# Interface mutations in a minibinder against a PTS EIIA type-4 domain-containing protein

The target is a PTS EIIA type-4 domain-containing protein from Bacillota.

Target sequence: MVGILVTTHGMMAAGVIDSGAMIVGKQIHVEHISLTDTGIENYIQRLTKLLHNMRTDYKELLILCDLKSGTPYNECFRYILQHGCDNEIKLIAGLNLPMYLETVLASRDMSLEDLSLVAEKSGKLNIELLVL

Starting binder sequence: STQREKLARGQELVAKVEATGDPHERDDQAFKTHGVVGESLREVEADAEPDEEVMAELRALMERLKPIIAEDPQ

Here is the predicted structure of the unmutated complex.
Amino acid sequence: MVGILVTTHGMMAAGVIDSGAMIVGKQIHVEHISLTDTGIENYIQRLTKLLHNMRTDYKELLILCDLKSGTPYNECFRYILQHGCDNEIKLIAGLNLPMYLETVLASRDMSLEDLSLVAEKSGKLNIELLVL
Amino acid sequence: STQREKLARGQELVAKVEATGDPHERDDQAFKTHGVVGESLREVEADAEPDEEVMAELRALMERLKPIIAEDPQ
Repeated sequence: MVGILVTTHGMMAAGVIDSGAMIVGKQIHVEHISLTDTGIENYIQRLTKLLHNMRTDYKELLILCDLKSGTPYNECFRYILQHGCDNEIKLIAGLNLPMYLETVLASRDMSLEDLSLVAEKSGKLNIELLVL
Repeated sequence: STQREKLARGQELVAKVEATGDPHERDDQAFKTHGVVGESLREVEADAEPDEEVMAELRALMERLKPIIAEDPQ
């Protein structure tokens, strides 16, 4: 089972998880952490502790971030490089609700590599202008 | 070619990062440049006729940025 971390600016992470729970129920392998007005240094300390703890429970992690090159994305990227864990942790930016739903449902039965591709694809495919 | 133009831009941006002396500016530029070069690589990979040499050089540029990204800025 792949563990899931949702990390975003502000309360977006909590909101996506709440919305997801309405559709597919609460997921025990999902954690979240938000960058808040307590600042970047506080965020990094909390992120590092959370990732260390999750790695004791899950061999593989998929991280879903809100914004490419934003602080949550960059610090997760730095963590992966600093700990040499790019085989065990993958990172996706551009989180939306379809990406989250696909990720949590497929994470039980897929490898990290396959899950990462499916999550990215689902996020992209579900952004669509209505054709009348 | 458009693929070689993406490579030339990536080479210029990475060289600029490597020439930046200020640790915080260098760190910030490294993350942004890695994103730009990575996007260029994905666009070349999706081309109808991907240039293998361009792809290899773009990957090498991304590898040059990793030590900079891994450093803790002062």

All structures and effects described here are computed predictions, and none has been tested experimentally.

## 1. Candidate F31W, H34N

The starting binder is the first parent sequence. In its second helix, F31W replaces a ring resting on target N74, F77 and R78, and H34N replaces one resting on target F77. With these mutations, predicted binding gets far worse. No reliable bound arrangement emerges, and the parent sequence is kept. Tryptophan may be too bulky, or asparagine may cover target F77 poorly.

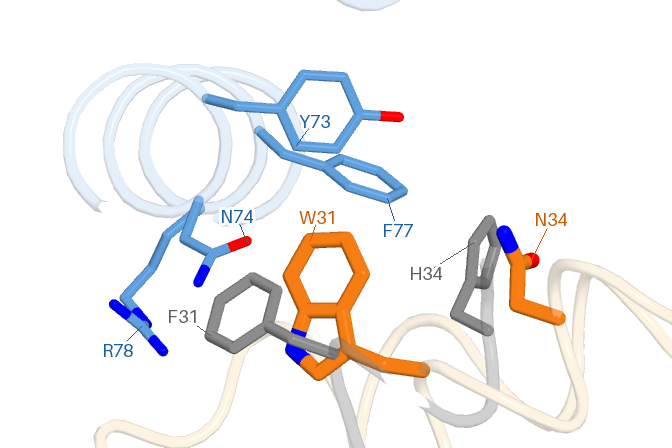
F31W and H34N, with old side chains in gray, new ones in orange, and target Y73, N74, F77 and R78 in blue. Only one of the repeated predictions is pictured each time, with dashes for its possible hydrogen bonds; the description keeps to bonds found in a majority of the models.

## 2. Candidate F31Y, H34V

F31Y and H34V alter the same binder residues, both in contact with target F77. The computed verdict is a large loss. The binder cannot be placed with confidence, so the effect of the added hydroxyl cannot be distinguished from that of the missing histidine ring. Neither mutation is retained.

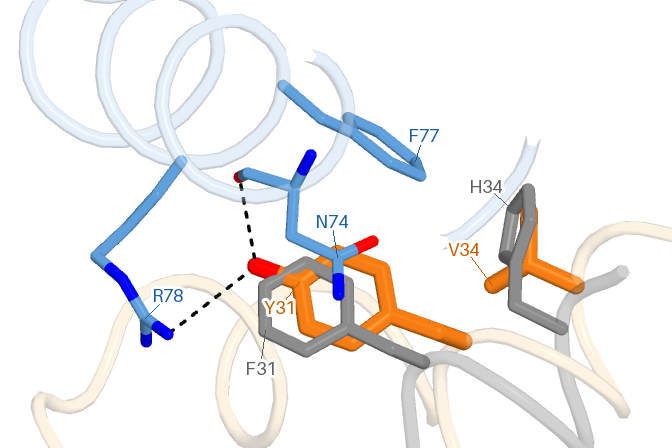
F31Y and H34V with target N74, F77 and R78.

## 3. Candidate F31H, K66W

F31H changes the ring beside target N74, F77 and R78, while K66W replaces a third-helix lysine lying against target L81. If both are made, binding is expected to be far poorer. The new contacts are uncertain, and the pair is dropped. Histidine may be too polar for the aromatic patch, although the bulky tryptophan could equally be responsible.

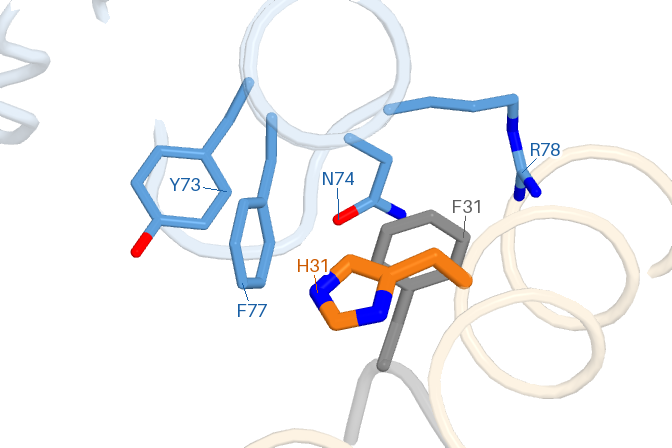
F31H with target Y73, N74, F77 and R78.

## 4. Candidate F31I, L58M, A70R

F31I puts a branched aliphatic chain in place of the ring on target N74, F77 and R78. In the third helix, L58M changes a residue with no persistent target contact, and A70R changes one that touches target L81 and makes a backbone hydrogen bond to target Q82. The predicted effect on binding, judged against the parent sequence, is an improvement, and all three mutations are carried forward.

Binder I31 sits against target Y73, N74 and F77, and binder K32 now meets target S69. Binder R70 keeps the alanine's contacts, adding packing against target Q82 and a hydrogen bond to the backbone of target L81. Binder E71 loses its backbone hydrogen bond to target R78. Isoleucine may fit the aromatic patch better, and arginine's reach may extend the interface, but their contributions are not separated.

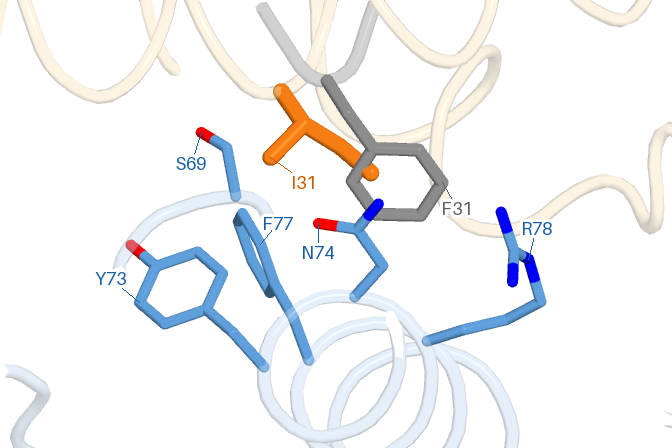
F31I with target S69, Y73, N74, F77 and R78.

## 5. Candidate H34R, P73A

H34R replaces the histidine on target F77, and P73A replaces a proline in the binder's terminal loop that grazes target R78. Introduced into the parent sequence, they produce a large loss in predicted binding and are discarded. No dependable complex is obtained. A flexible, charged chain may be a poor substitute for a ring, and removing proline may loosen the loop.

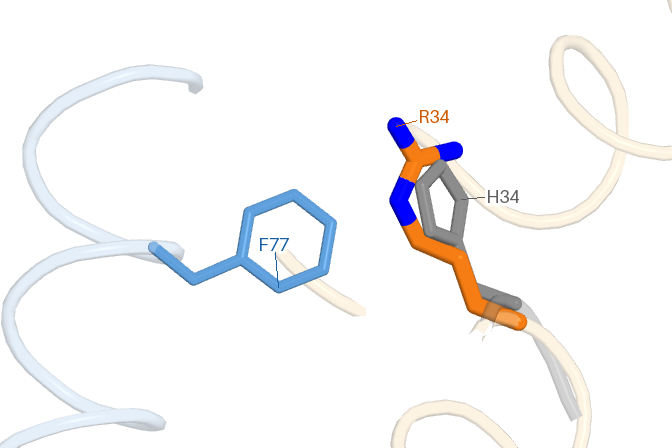
H34R with target F77, the candidate superimposed on the parent's pose.

## 6. Candidate I31L, H34R

I31L moves the branch point of the side chain touching target Y73, N74 and F77, and H34R removes the ring on target F77. For this pair, modelled binding gets far worse. The binder's placement is uncertain, and the parent sequence stands. H34R is shared with candidate 5 and is a plausible cause, though leucine may also contribute.

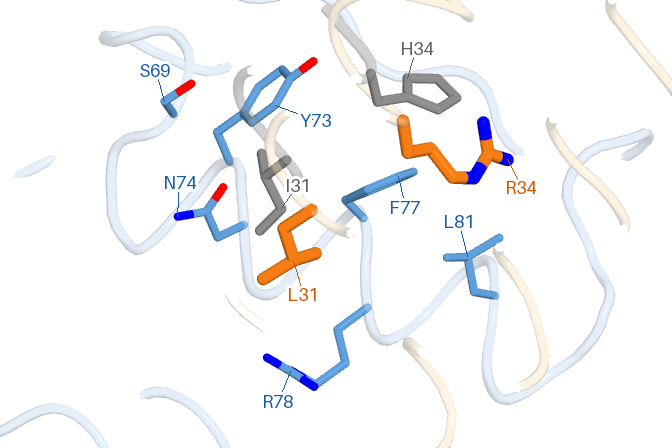
I31L and H34R with target S69, Y73, N74, F77, R78 and L81.

## 7. Candidate I31H, H34M, R42Y

I31H and H34M change side chains that cover target F77. Farther along the second helix, R42Y replaces an arginine that forms a salt bridge with target E120 and lies near the like-charged target K124. The predicted verdict is a large loss, and the mutations are set aside. No trustworthy binding mode is found. Tyrosine cannot form the salt bridge, which may compound poorer packing around target F77.

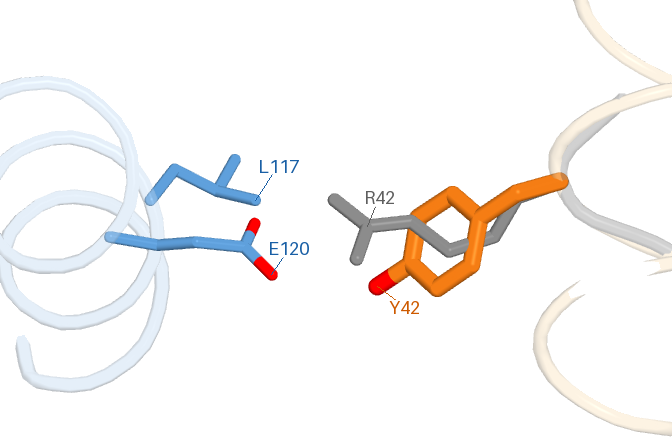
R42Y with target L117 and E120, the candidate overlaid on the parent's pose.

## 8. Candidate D27Y, D28H, P73Q

In the second helix, D27Y replaces the salt-bridge partner of target R78, and D28H changes a residue without stable target contact. P73Q replaces the loop proline that brushes target R78. If these mutations are made, binding is predicted to be far poorer, so none is kept.

Binder Y27 hydrogen-bonds to target E75 and R78 and leans on the latter. Binder H28 and Q73 only skim target N74 and R78, respectively, and binder K32 leaves target S69. The new hydrogen bonds may not make up for the lost charge pair.

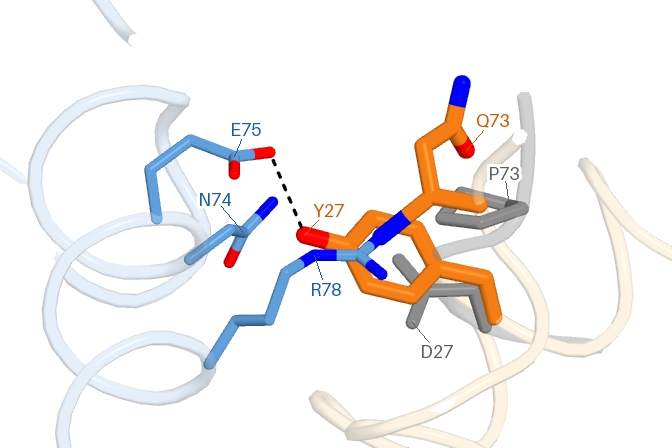
D27Y and P73Q with target N74, E75 and R78.

## 9. Candidate H34F, R42H, R70T

H34F changes the ring on target F77, R42H replaces the partner of target E120, and R70T shortens the chain lying along target L81 and Q82. Their computed effect on binding is a large reduction, and the parent sequence is unchanged. The complex is too uncertain for contacts to be assigned. Since phenylalanine preserves a ring, the loss of the arginines may matter more.

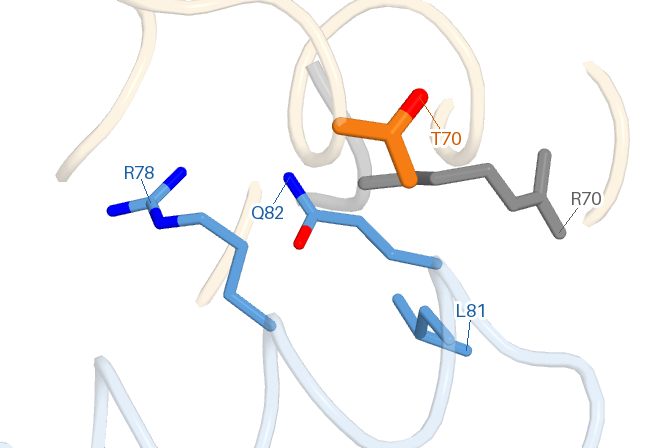
R70T with target R78, L81 and Q82.

## 10. Candidate H34Y, E39Q

H34Y enlarges the ring on target F77, and E39Q neutralizes a second-helix glutamate with no lasting target contact. Introduced into the parent sequence, they produce a gain in predicted binding, and both are carried forward.

Binder Y34 still rests on target F77, while binder Q39 remains uninvolved in steady contacts. Binder R42 is no longer close to the positive target K124. A broader aromatic surface and reduced repulsion could explain the gain, but it cannot be assigned to either mutation alone.

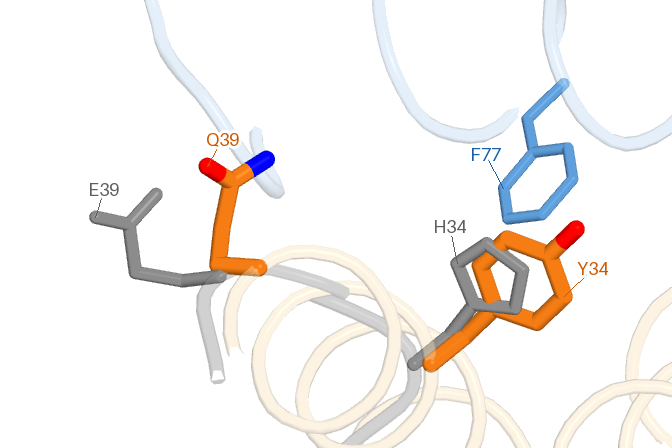
H34Y and E39Q with target F77.

## 11. Candidate D27E, I31L, R42L

D27E lengthens the acid paired with target R78, I31L reshapes the residue on target Y73, N74 and F77, and R42L removes the charge paired with target E120. Here, predicted binding gets far worse. No credible docked structure results, and the candidate is dropped. Leucine cannot pair with target E120, and even the two conservative mutations may disturb the local geometry.

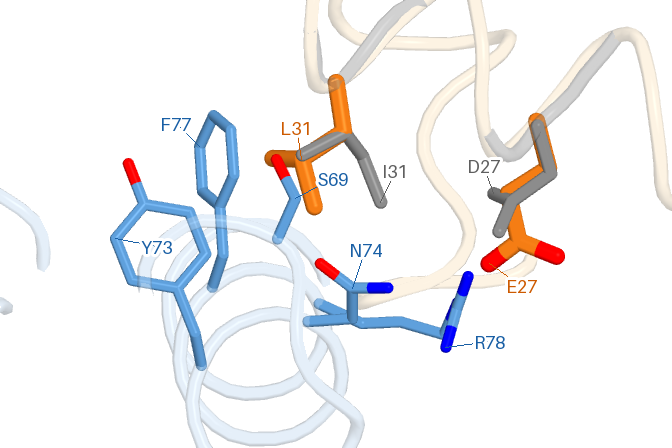
I31L and D27E with target S69, Y73, N74, F77 and R78, the candidate superimposed on the parent's pose.

## 12. Candidate I69V, D72E

I69V trims a third-helix residue that contacts target F77 and L81 and makes a backbone hydrogen bond to target R78. D72E lengthens a loop residue in marginal contact with target R78 and Q82. The modelled verdict is a large loss, and neither is adopted. The bound geometry is unresolved, but valine may leave a gap in the hydrophobic packing.

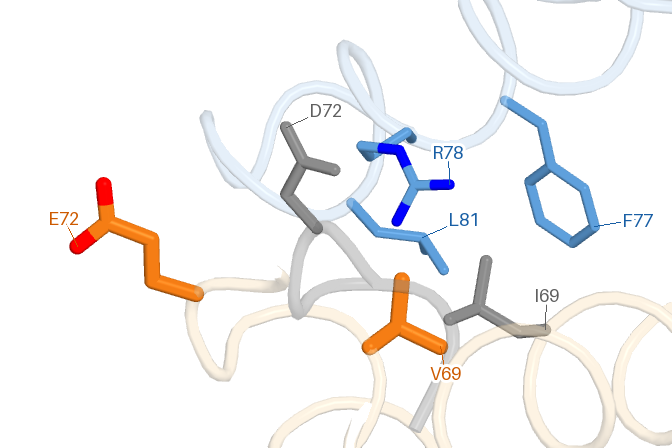
I69V and D72E with target F77, R78 and L81.

## 13. Candidate D27S, P73K

D27S replaces the acid bridging to target R78, and P73K puts a positive charge where proline lightly touches that arginine. With both made, binding is expected to be far poorer, and the parent sequence is retained.

Binder S27 hydrogen-bonds to target R78, and binder K73 grazes target Q82. Binder D28 takes over the salt bridge but approaches the negative target E75. Binder I69 trades its backbone hydrogen bond to target R78 for packing, and binder R70 stops packing against target Q82. The substitute bridge may therefore come at the cost of repulsion and a disturbed third helix.

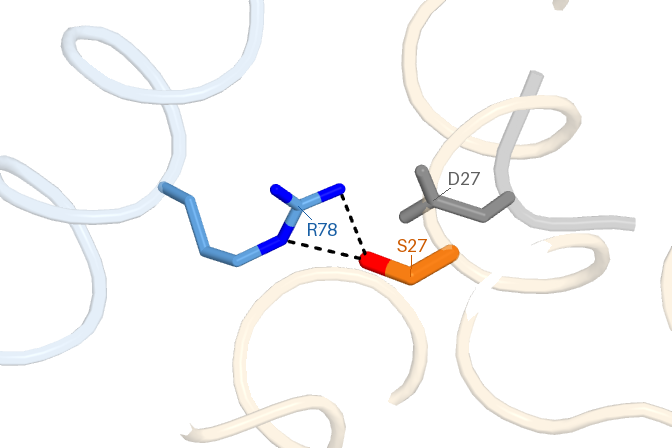
D27S with target R78.

## 14. Candidate I31V, I69L

I31V shortens the side chain on target Y73, N74 and F77, and I69L alters the branching of the one on target F77 and L81. Judged against the parent sequence, the predicted effect on binding is a large reduction. The binder finds no well-defined position, and both mutations are discarded. Because both preserve hydrophobicity, shape probably matters at one or both sites.

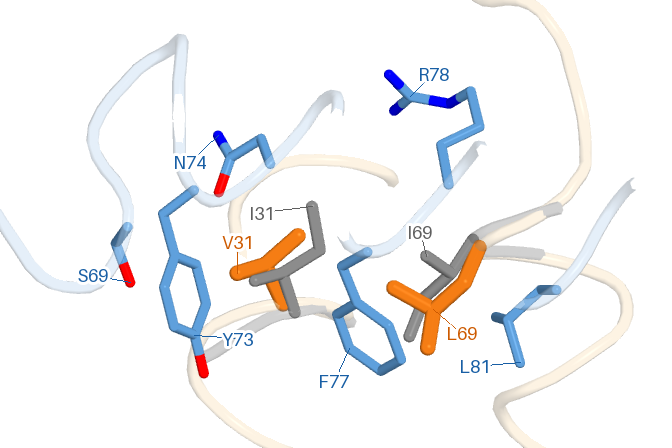
I31V and I69L with target S69, Y73, N74, F77, R78 and L81, the candidate overlaid on the parent's pose.

## 15. Candidate I31R, I69L, R70K

I31R and I69L replace the isoleucines on target F77, and R70K replaces the arginine along target L81 and Q82. Introduced together, they produce a large loss in computed binding and are not kept.

Binder R31 touches target N74 but loses the aromatic contacts and sits near the positive target R78. Binder L69 keeps its packing without the backbone hydrogen bond, binder K70 no longer packs against target Q82, and binder K32 leaves target S69. Repulsion and thinner packing are likely contributors.

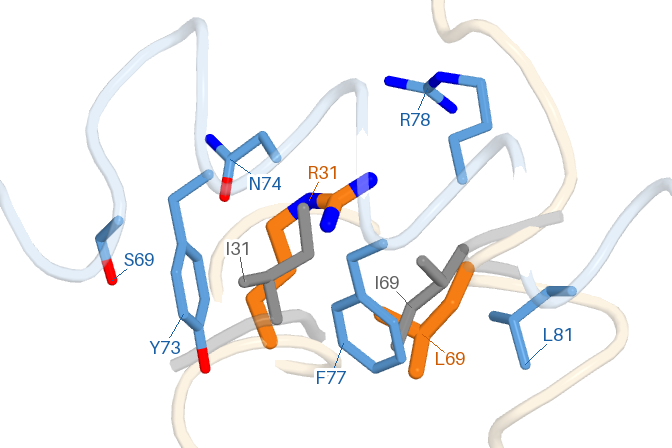
I31R and I69L with target S69, Y73, N74, F77, R78 and L81.

## 16. Candidate A15G, D72Y

A15G changes a first-helix residue with no consistent target contact, and D72Y replaces the loop aspartate that skims target R78 and Q82. With this pair, predicted binding gets better, and both mutations join the parent sequence.

Binder Y72 lies against target R78, and binder Q74 reaches target I44, although binder R70 loses its hydrogen bond to the backbone of target L81. Aromatic rings pack well against arginine, so tyrosine may anchor the loop. Binder G15 gains no steady contact, but an indirect effect remains possible.

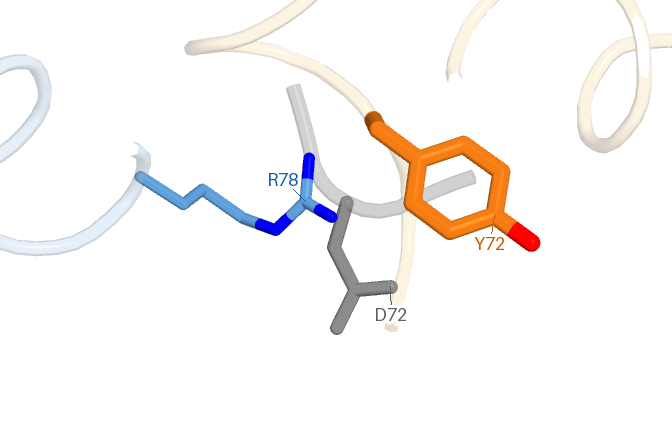
D72Y with target R78.

## 17. Candidate D27N, I31F, R70A

D27N neutralizes the partner of target R78. I31F restores the starting residue where isoleucine meets target Y73, N74 and F77, and R70A does so where arginine meets target L81 and Q82. The computed verdict is a large loss, and the parent sequence stands.

The binder shifts on the target. Its N27 hydrogen-bonds to target R78, its F31 contacts target N74, F77 and R78, and its A70 retains only the backbone hydrogen bond to target Q82. Binder K32 and Q74 lose target S69 and I44, respectively. The missing salt bridge and altered packing may both contribute.

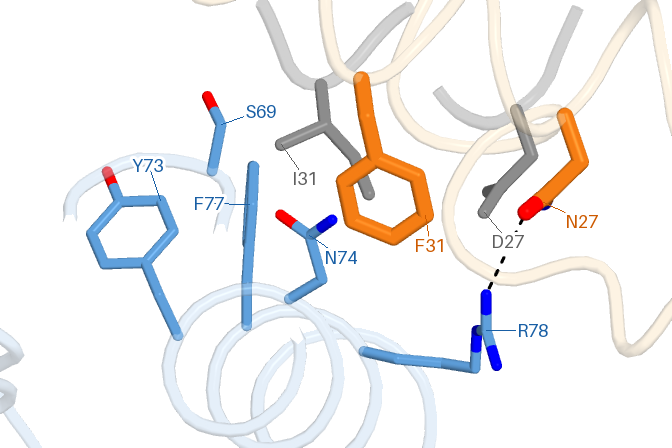
I31F and D27N with target S69, Y73, N74, F77 and R78.

## Final design and target preferences

Candidate 16 is the best design overall and is predicted to bind far better than the start, with a confidently modelled interface. It carries A15G, F31I, H34Y, E39Q, L58M, A70R and D72Y.

Final binder sequence: STQREKLARGQELVGKVEATGDPHERDDQAIKTYGVVGQSLREVEADAEPDEEVMAEMRALMERLKPIIREYPQ

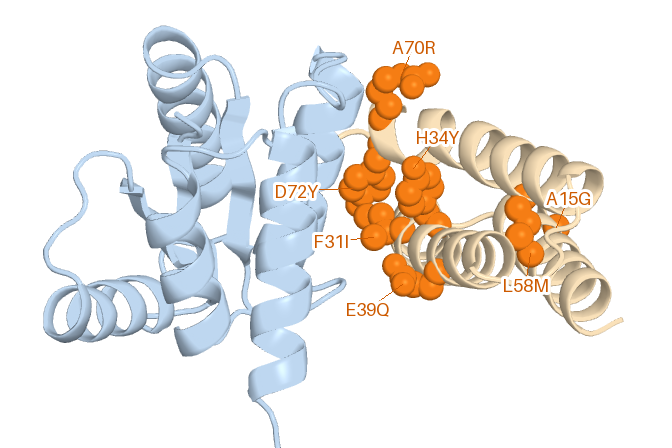
The whole final complex, with the target in pale blue, the binder in pale orange, and side chains that differ from the start as orange spheres.

Every candidate combines mutations, so preferences at single positions are inferences. The predictions favor close packing around target Y73, F77 and L81, supplied by isoleucine at binder positions 31 and 69 and tyrosine at 34. Around this patch they favor complementary charges, with binder D27 facing target R78 and binder R42 facing target E120. Long side chains at binder positions 66 and 70 cover target L81, and tyrosine at 72 rests on target R78. Binder K32 and Q74 extend the interface to target S69 and I44.

The predictions argue against removing either salt bridge, even when hydrogen bonds take its place at binder position 27. They also disfavor aromatic or positive side chains at binder position 31 and non-aromatic ones at 34. Exchanging either interface isoleucine for leucine or valine is best avoided too, since every candidate that does so is predicted to bind far worse.